Side chain replacements in a minibinder against a DUF2203 protein

The target is a DUF2203 domain-containing protein from an Elusimicrobiota bacterium.

Target sequence: MKLFTVEEAEALIPELERIFSAVAELAARAEAKALALRRRDERGESDPAAAAIERAQIQFLAQSADERLREVVELGAVPKGVAPALVDFPHRLGGRDVYLCWRLGEKRLTHYHGFDEGFSERRPLPRGRPS

Starting binder sequence: SIEEILEKLLEAFSKLMNPENMSGAGYRELAEEFEELIEEAEESEDVDEDIKAVINFIKVIYRYLFQ

Predicted complex (target, then binder):
Amino acid sequence: MKLFTVEEAEALIPELERIFSAVAELAARAEAKALALRRRDERGESDPAAAAIERAQIQFLAQSADERLREVVELGAVPKGVAPALVDFPHRLGGRDVYLCWRLGEKRLTHYHGFDEGFSERRPLPRGRPS
Amino acid sequence: SIEEILEKLLEAFSKLMNPENMSGAGYRELAEEFEELIEEAEESEDVDEDIKAVINFIKVIYRYLFQ
């Protein structure tokens, strides 16, 4: 497990913004296809050729999402949410391992929480160190 | 029915993707319910190839969010 300084994690923010913009688009496209499937079932429609194309598109979306999220994991970060992006970075604070907690739109890392805690339980980083 | 299972699955998935208001315990509880819904959907005789493709996409995302 890689431990990040605040500065190391902040340096990754632009890359994470790019990655999660792509993931959000992929998720939106997959949701639209899931809704289209439900509407087709409700109408009793059958079109095998269109269904085959749609399945191939969903499979492509899945492969693309896998590639994007793997980039996050390879950076050593821990994805926790997609819409909006929530990303945790393992960090050592006062002899304790915690997560630095980042939400898409935040320009700096300013909060942390324990490994068993979630976003709603995050706390401000102590003063006297760069957040 | 598979339609009911899928509806519940998509609802749970939407919450897992946006956990801002969840405690860590709440998130883990939802993740467990989600895994049960996946198993139920995959065991259903009514699962067709279109539904399998949607379930696979959901599983790809879920795998990364709950590591």
């Amino acid at each position: 497990m890689k431990l990040f300084t605040v500065e190391e994690a902040e340096a990754l923010i632009p890359e994470l913004e790019r990655i999660f913009s792509a993931v959000a688009e992929l998720a939106a496209r997959a949701e639209a296809k899931a809704l289209a499937l439900r509407r087709r079932d409700e109408r009793g429609e059958s079109d095998p050729a269109a269904a085959a194309i749609e399945r191939a598109q969903i499979q492509f979306l899945a492969q693309s999402a896998d590639e994007r999220l793997r980039e996050v994991v390879e950076l050593g970060a821990v994805p926790k949410g997609v819409a909006p992006a929530l990303v945790d970075f393992p960090h050592r604070l006062g002899g304790r391992d915690v997560y630095l907690c980042w939400r898409l739109g935040e320009k700096r890392l300013t909060h942390y929480h324990g490994f068993d805690e979630g976003f709603s339980e995050r706390r401000p980083l102590p003063r006297g160190r760069p957040s | 029915s598979i339609e009911e299972i899928l509806e519940k699955l998509l609802e749970a998935f939407s919450k897992l993707m946006n956990p801002e208001n969840m405690s860590g315990a709440g998130y883990r509880e939802l993740a467990e319910e989600f895994e049960e819904l996946i198993e139920e959907a995959e065991e259903s005789e009514d699962v067709d190839e279109d539904i399998k493709a949607v379930i696979n996409f959901i599983k790809v995302i879920y795998r990364y969010l709950f590591q």

All structures and binding changes here are computed predictions, not measurements.

What do V54M and Y64L do to the starting design, our first reference? In the binder's third helix, Val54 touches the target's Ala34, while Tyr64 hydrogen-bonds to the target's Asp66 and lies against Leu69, Arg70 and Val73. Predicted affinity is much lower. Met54 finds no stable partner, and Leu64 loses the hydrogen bonds and the reach to Val73. Either loss could contribute.

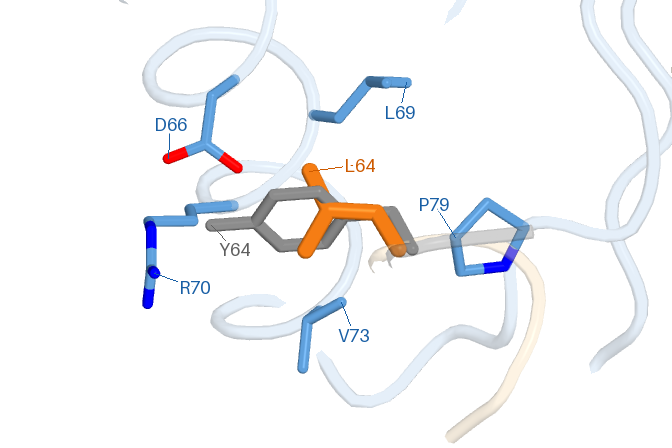
Y64L beside Asp66, Leu69, Arg70 and Val73, with the old side chain gray, the new one orange and target residues blue. In every panel, a dashed line is a polar contact in that particular model; only those that persist from model to model count as bonds in the text.

How do E20M and A53V fare? The binder's loop residue Glu20 forms a salt bridge with the target's Arg103 and touches Phe119; its third-helix Ala53 meets the target's Ile58. The pair is predicted to strengthen binding and enters the reference. Met20 gives up the salt bridge but adds the target's Pro84 and Leu86, while Val53 adds Arg55 and Gln59. Broader nonpolar contact at either site probably helps.

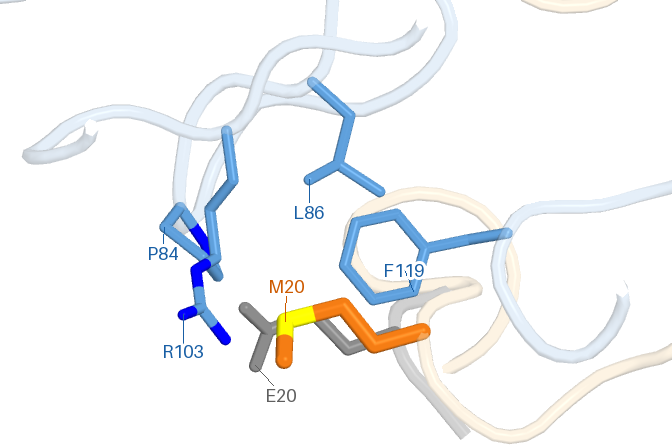
E20M with the target's Pro84, Leu86, Arg103 and Phe119.

What follows from L16R and Y64F? Leu16, in the binder's first helix, grazes the target's Lys80, and Tyr64 donates its hydroxyl to bonding with the target's Asp66. Predicted affinity decreases sharply. Arg16 has no lasting contact. Phe64 keeps the same neighbors but cannot form those hydrogen bonds, which suggests the hydroxyl matters, although L16R may share the blame.

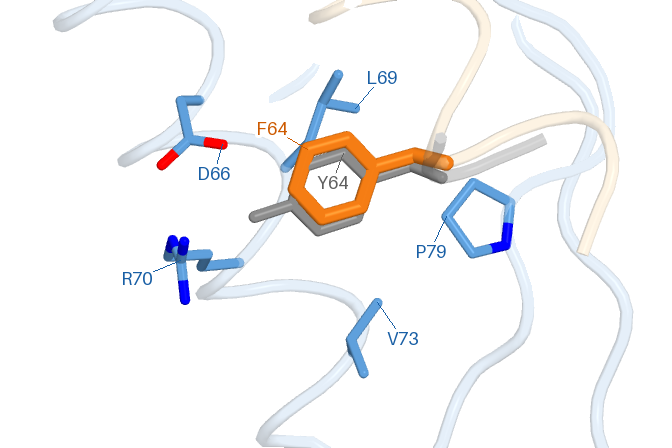
Y64F with the target's Asp66, Leu69, Arg70 and Val73.

And N56Q with F57M, both in the third helix? The binder's Asn56 only brushes the target's Ala62, whereas Phe57 rests on Ala27, Ala30, Ile58, Leu61 and Ala62. They are predicted to weaken binding greatly. Gln56 is out of contact, and Met57 trades the target's Ala27 and Leu61 for Glu31. A flexible chain may cover this alanine-rich surface less well than a flat ring.

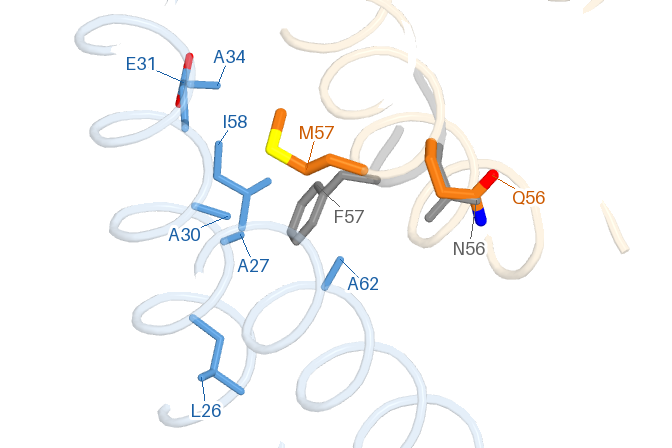
F57M and N56Q near the target's Ala27, Ala30, Glu31, Ile58 and Ala62.

What about M20Y, F57Y and L65H together? The binder's Met20 covers the target patch around Leu86, Phe57 sits between target helices, and Leu65, late in the third helix, lies along the target's Pro79 to Val82. Predicted affinity is far lower. Tyr20 keeps methionine's partners, but Tyr57 retains only the target's Ala30 and Ala62. His65 leaves Pro79 and hydrogen-bonds to the Val82 backbone, while binder Met17 loses its backbone bonds to the target's Val82 and Ala83. Disturbing that pairing is one plausible cause.

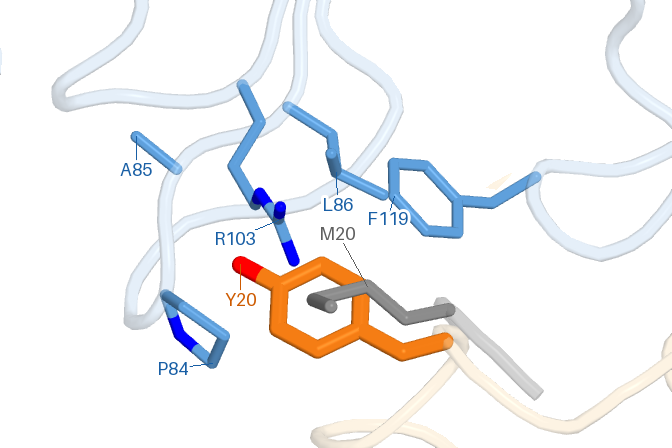
M20Y with the target's Pro84, Leu86, Arg103 and Phe119.

How does the reference respond to M17V, D48T and D50N? The binder's Met17, ending the first helix, pairs its backbone with the target's Val82 and Ala83. Its loop residue Asp48 has no stable contact, and third-helix Asp50 touches the target's Leu37 and forms a salt bridge with Arg55. Predicted affinity increases, and all three are carried forward. Val17 keeps the pairing and nestles against Val82. Thr48 and Asn50 both hydrogen-bond to the target's Asp41, with Asn50 also bonding to Arg55. Neutral polar groups plausibly suit Asp41 better than negative charges, though no single replacement can be credited.

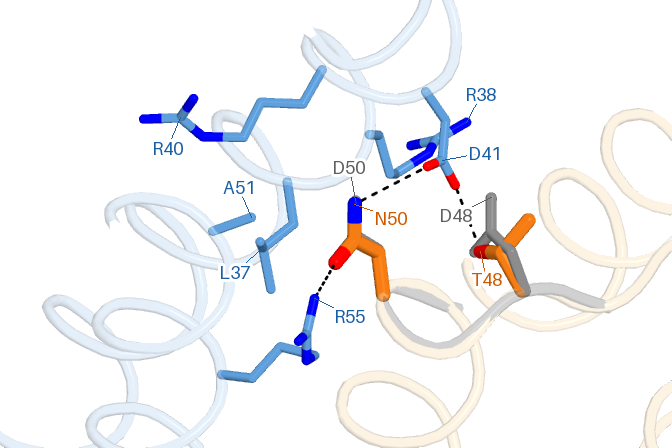
D50N and D48T near the target's Leu37, Arg40, Asp41 and Arg55.

What happens with F57V and L65V? The binder's Phe57 now contacts the target's Ala30, Leu61 and Ala62, and its Leu65 contacts Pro79, Lys80 and Gly81. Predicted affinity decreases steeply. Val57 reaches only Ala30 and Val65 only Lys80, and the backbone pairing of binder Val17 disappears. Valine is probably too short at one or both sites.

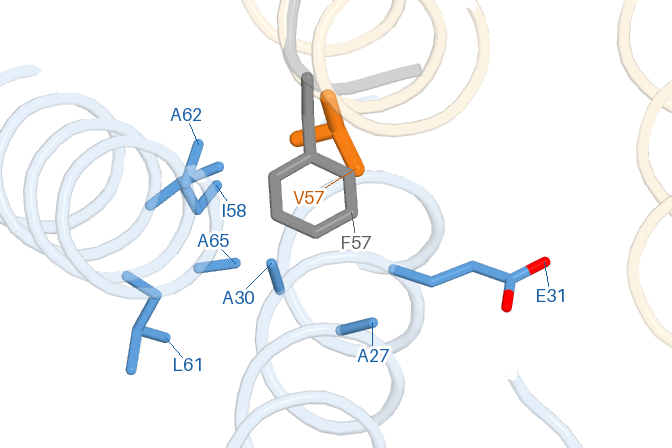
F57V near the target's Ala30, Leu61 and Ala62.

Do L30A and S44D make a difference? Neither Leu30, in the binder's second helix, nor its loop residue Ser44 stays in touch with the target. Predicted affinity is about the same, so the reference stands. The new residues make no lasting contact either, which likely explains the tolerance.

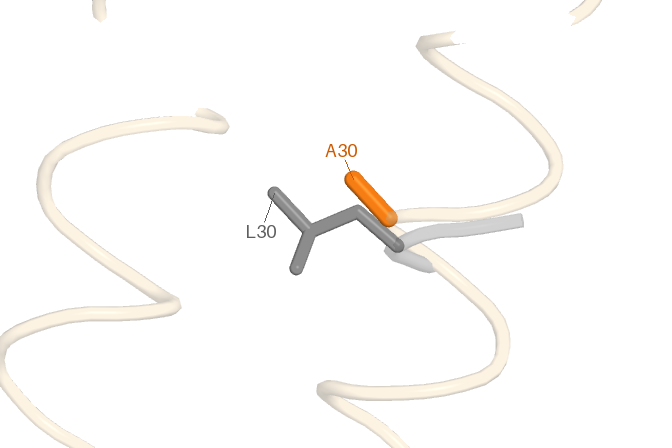
L30A, with no target residue close enough to be drawn.

What comes of N21D, E49D and K52L? The binder's loop residue Asn21 skims the target's Ser120; in its third helix, Glu49 leans on the target's Arg55 and Lys52 has no steady partner. Predicted binding hardly changes. Each new residue repeats its predecessor's pattern, suggesting these side chains contribute little.

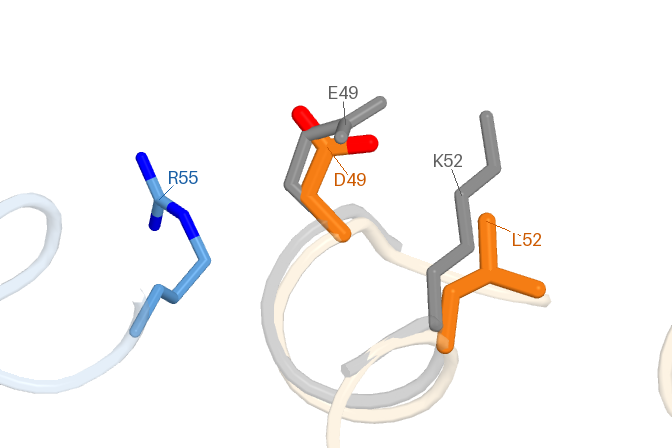
E49D and K52L near the target's Arg55.

How about L6F, L16A and N50Y? In the binder's first helix, Leu6 touches the target's Arg38 and Leu16 grazes Lys80; its Asn50 bonds to the target's Asp41 and Arg55. Predicted affinity is lower. Phe6 loses contact, while Ala16 still grazes Lys80. Tyr50 moves to the target's Ala34 and Arg38, and binder Thr48 lets go of Asp41. The ring may be too bulky for this polar site.

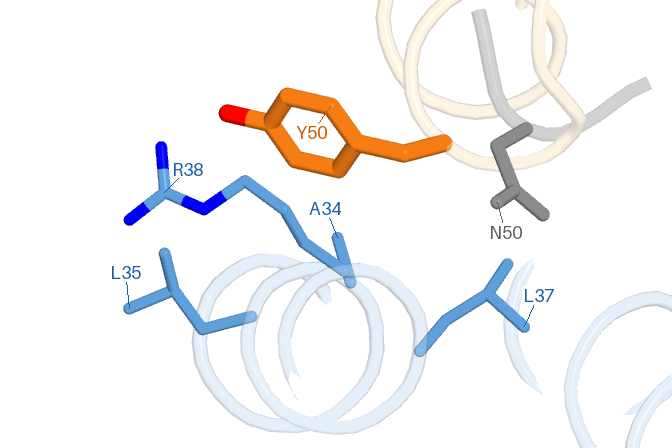
N50Y near the target's Ala34, Leu37 and Arg38, with the old binder laid onto the new pose.

What is the effect of M22L and E49D? The binder's loop residue Met22 hydrogen-bonds through its backbone to the target's Ser120, and its Glu49 rests against the target's Arg55. Predicted affinity holds level. Both contacts survive, as seems reasonable for a backbone bond and a swap that keeps the charge.

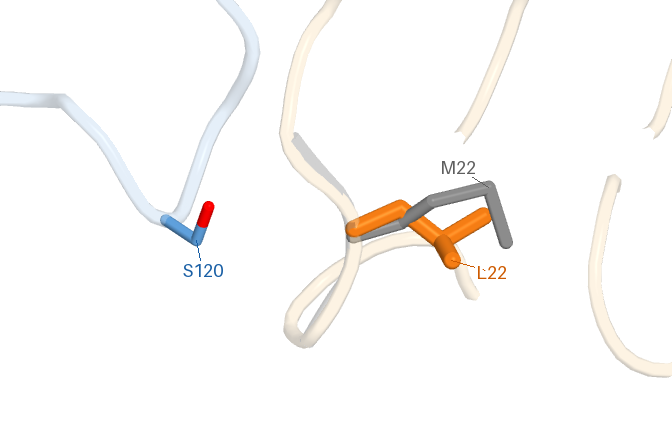
M22L beside the target's Ser120.

Where do L6H, Y64K and Q67E lead? The binder's Leu6 meets the target's Arg38, Tyr64 bonds to the target's Asp66, and the terminal Gln67 brushes the target's Val78. The set is predicted to weaken binding. His6 adds a hydrogen bond to the target's Asp41, and Glu67 loses contact. Lys64 forms a salt bridge with Asp66 but misses Val73 and the Asp66 backbone, so charge pairing may not make up for the tyrosine.

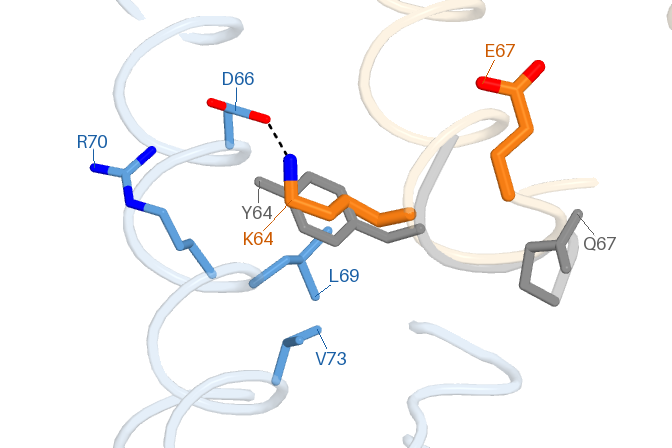
Y64K and Q67E near the target's Asp66, Leu69, Arg70 and Val73.

What do N21L, S23K and F57M bring? In the binder's loop, Asn21 skims the target's Ser120 and Ser23 bonds to it through the backbone; Phe57 covers the target's Ala30, Leu61 and Ala62. Predicted affinity is much lower. Both new loop residues lose contact, and Met57 exchanges Leu61 for Ala34 and Ile58. Methionine again accompanies a large loss, though the loop changes could also be responsible.

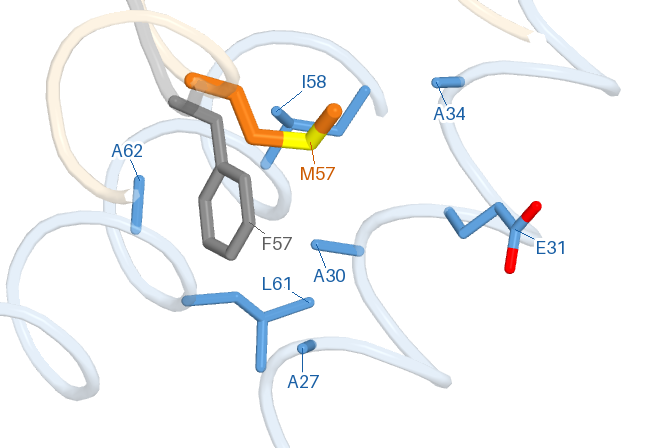
F57M among the target's Ala30, Ala34, Ile58, Leu61 and Ala62.

How do L6F, L10A and N50D compare? The binder's first-helix Leu6 and Leu10 both touch the target's Arg38, and its Asn50 links the target's Asp41 and Arg55. Predicted affinity is essentially unchanged. Phe6 and Ala10 are out of contact, and binder residues 48 and 50 both release Asp41, but Asp50 restores the Arg55 salt bridge. That may compensate, and the Asp41 bonds appear dispensable.

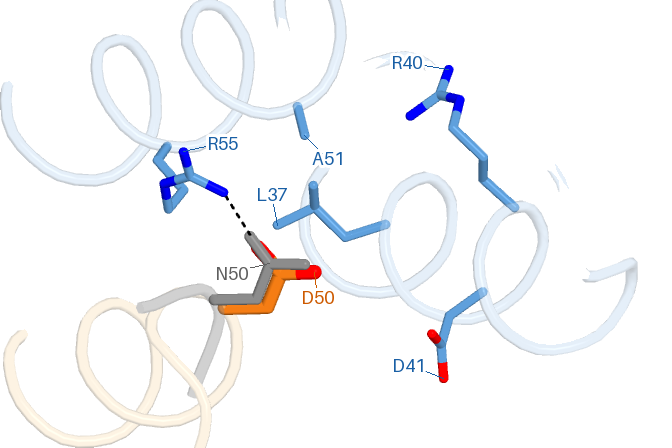
N50D near the target's Leu37, Asp41 and Arg55.

What about E3D, L16N and L65M? The binder's first-helix Glu3 forms a salt bridge with the target's Arg38, near the like-charged Glu42. Its Leu16 grazes the target's Lys80, and Leu65 lies on Pro79, Lys80 and Gly81. Predicted affinity decreases greatly. Asp3 merely brushes Arg38, Asn16 brushes the target's Ala83, and Met65 shifts to Gly81 and Val82. Binder Val17 loses its backbone pairing, perhaps because leucine helped hold this region in place.

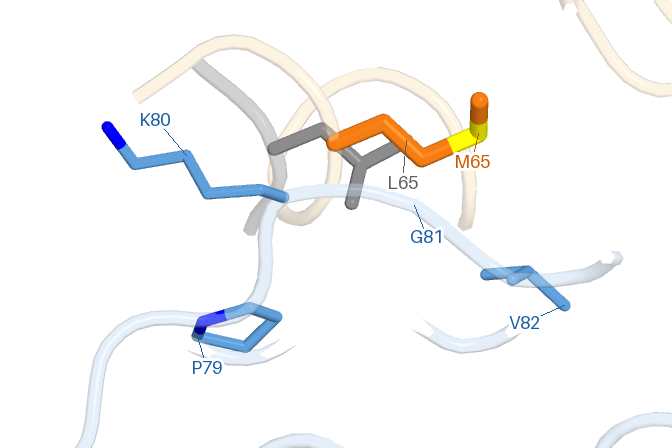
L65M along the target's Pro79, Lys80, Gly81 and Val82.

Does anything change with E3Q and L10K? The binder's Glu3 and Leu10 both engage the target's Arg38, by charge and by nonpolar contact respectively. Predicted binding stays much as it was. Gln3 hydrogen-bonds to Arg38, while Lys10 and binder Leu6 lose touch with it. This edge of the interface seems forgiving.

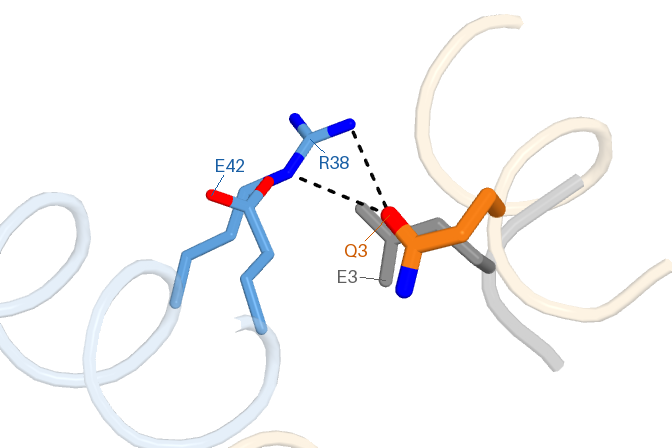
E3Q near the target's Arg38 and Glu42.

And A12I with E49D? The binder's first-helix Ala12 has no stable target contact, and its Glu49 leans on the target's Arg55. Predicted affinity is similar to that of the reference. Ile12 remains uninvolved and Asp49 still meets Arg55, so there is probably little to gain or lose.

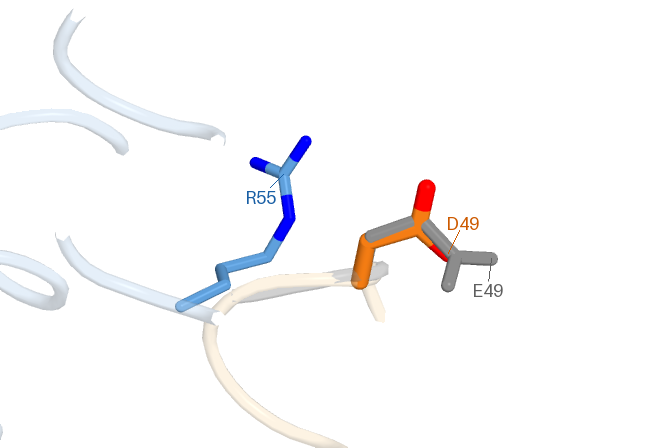
E49D beside the target's Arg55.

How do N56D, I61L and Y64A fare? Along the binder's third helix, Asn56 brushes the target's Ala62, Ile61 touches Val82, and Tyr64 spans Asp66 to Val73. Predicted affinity is lower. Asp56 loses contact, Leu61 only grazes the target's Ala65 and Leu69, and Ala64 retains just Leu69. Binder Arg63 also loses its salt bridge to Asp66. Weakening the hold around Asp66 is a likely contributor.

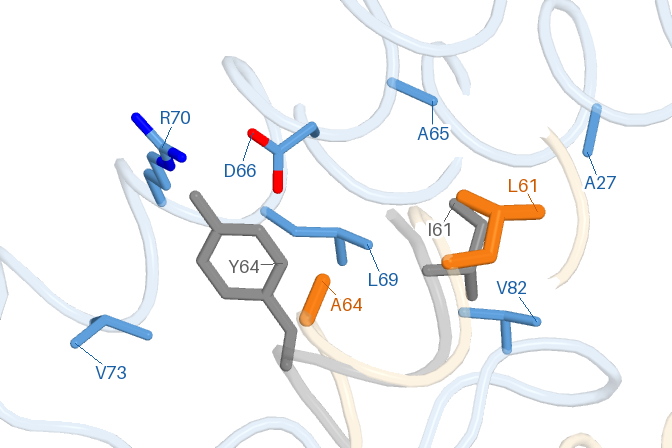
Y64A and I61L near the target's Ala65, Asp66, Leu69 and Val82.

What results from V54E, F57Y and Q67K? The binder's Val54 touches the target's Ala34, Phe57 covers Ala30, Leu61 and Ala62, and Gln67 brushes Val78. Predicted affinity barely moves. Glu54 keeps Ala34 and adds a salt bridge to the target's Arg38, Tyr57 loses Leu61, and Lys67 makes no contact. Either tyrosine is tolerated or the salt bridge offsets its cost, so F57Y need not explain the earlier large loss.

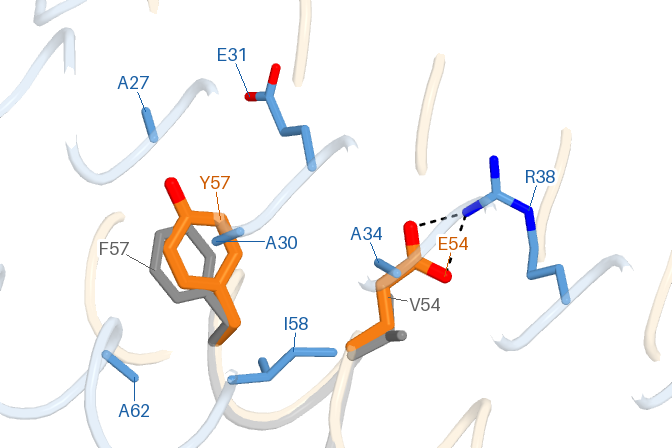
F57Y and V54E near the target's Ala30, Ala34, Arg38 and Ala62.

The best design overall carries M17V, E20M, D48T, D50N and A53V. Its predicted affinity is higher than the starting design's, and its interface is modelled with confidence.

Final binder sequence: SIEEILEKLLEAFSKLVNPMNMSGAGYRELAEEFEELIEEAEESEDVTENIKVVINFIKVIYRYLFQ

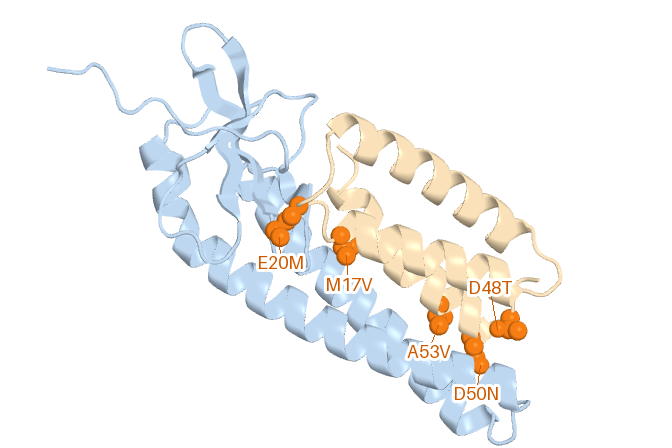
The whole final complex, with the target pale blue, the binder pale orange and side chains that differ from the start as orange spheres.

What does this target want from a binder? The predictions favor an aromatic ring at binder position 57, over the target's Ala30 and Ala62; tyrosine at 64, bonding to the target's Asp66; and leucine at 65, along the target's Pro79 to Gly81. They also favor preserving the backbone pairing of binder residue 17 with the target's Val82 and Ala83, with valine there and nonpolar methionine and valine at binder positions 20 and 53. Near the target's Asp41 and Arg55, small polar side chains suit binder positions 48 and 50.

Binder positions 3, 6, 10 and 49 look more permissive. The predictions argue against a bulky ring at 50, methionine or valine at 57, and the replacements tried at 64 and 65, although each of these was assessed only alongside other changes.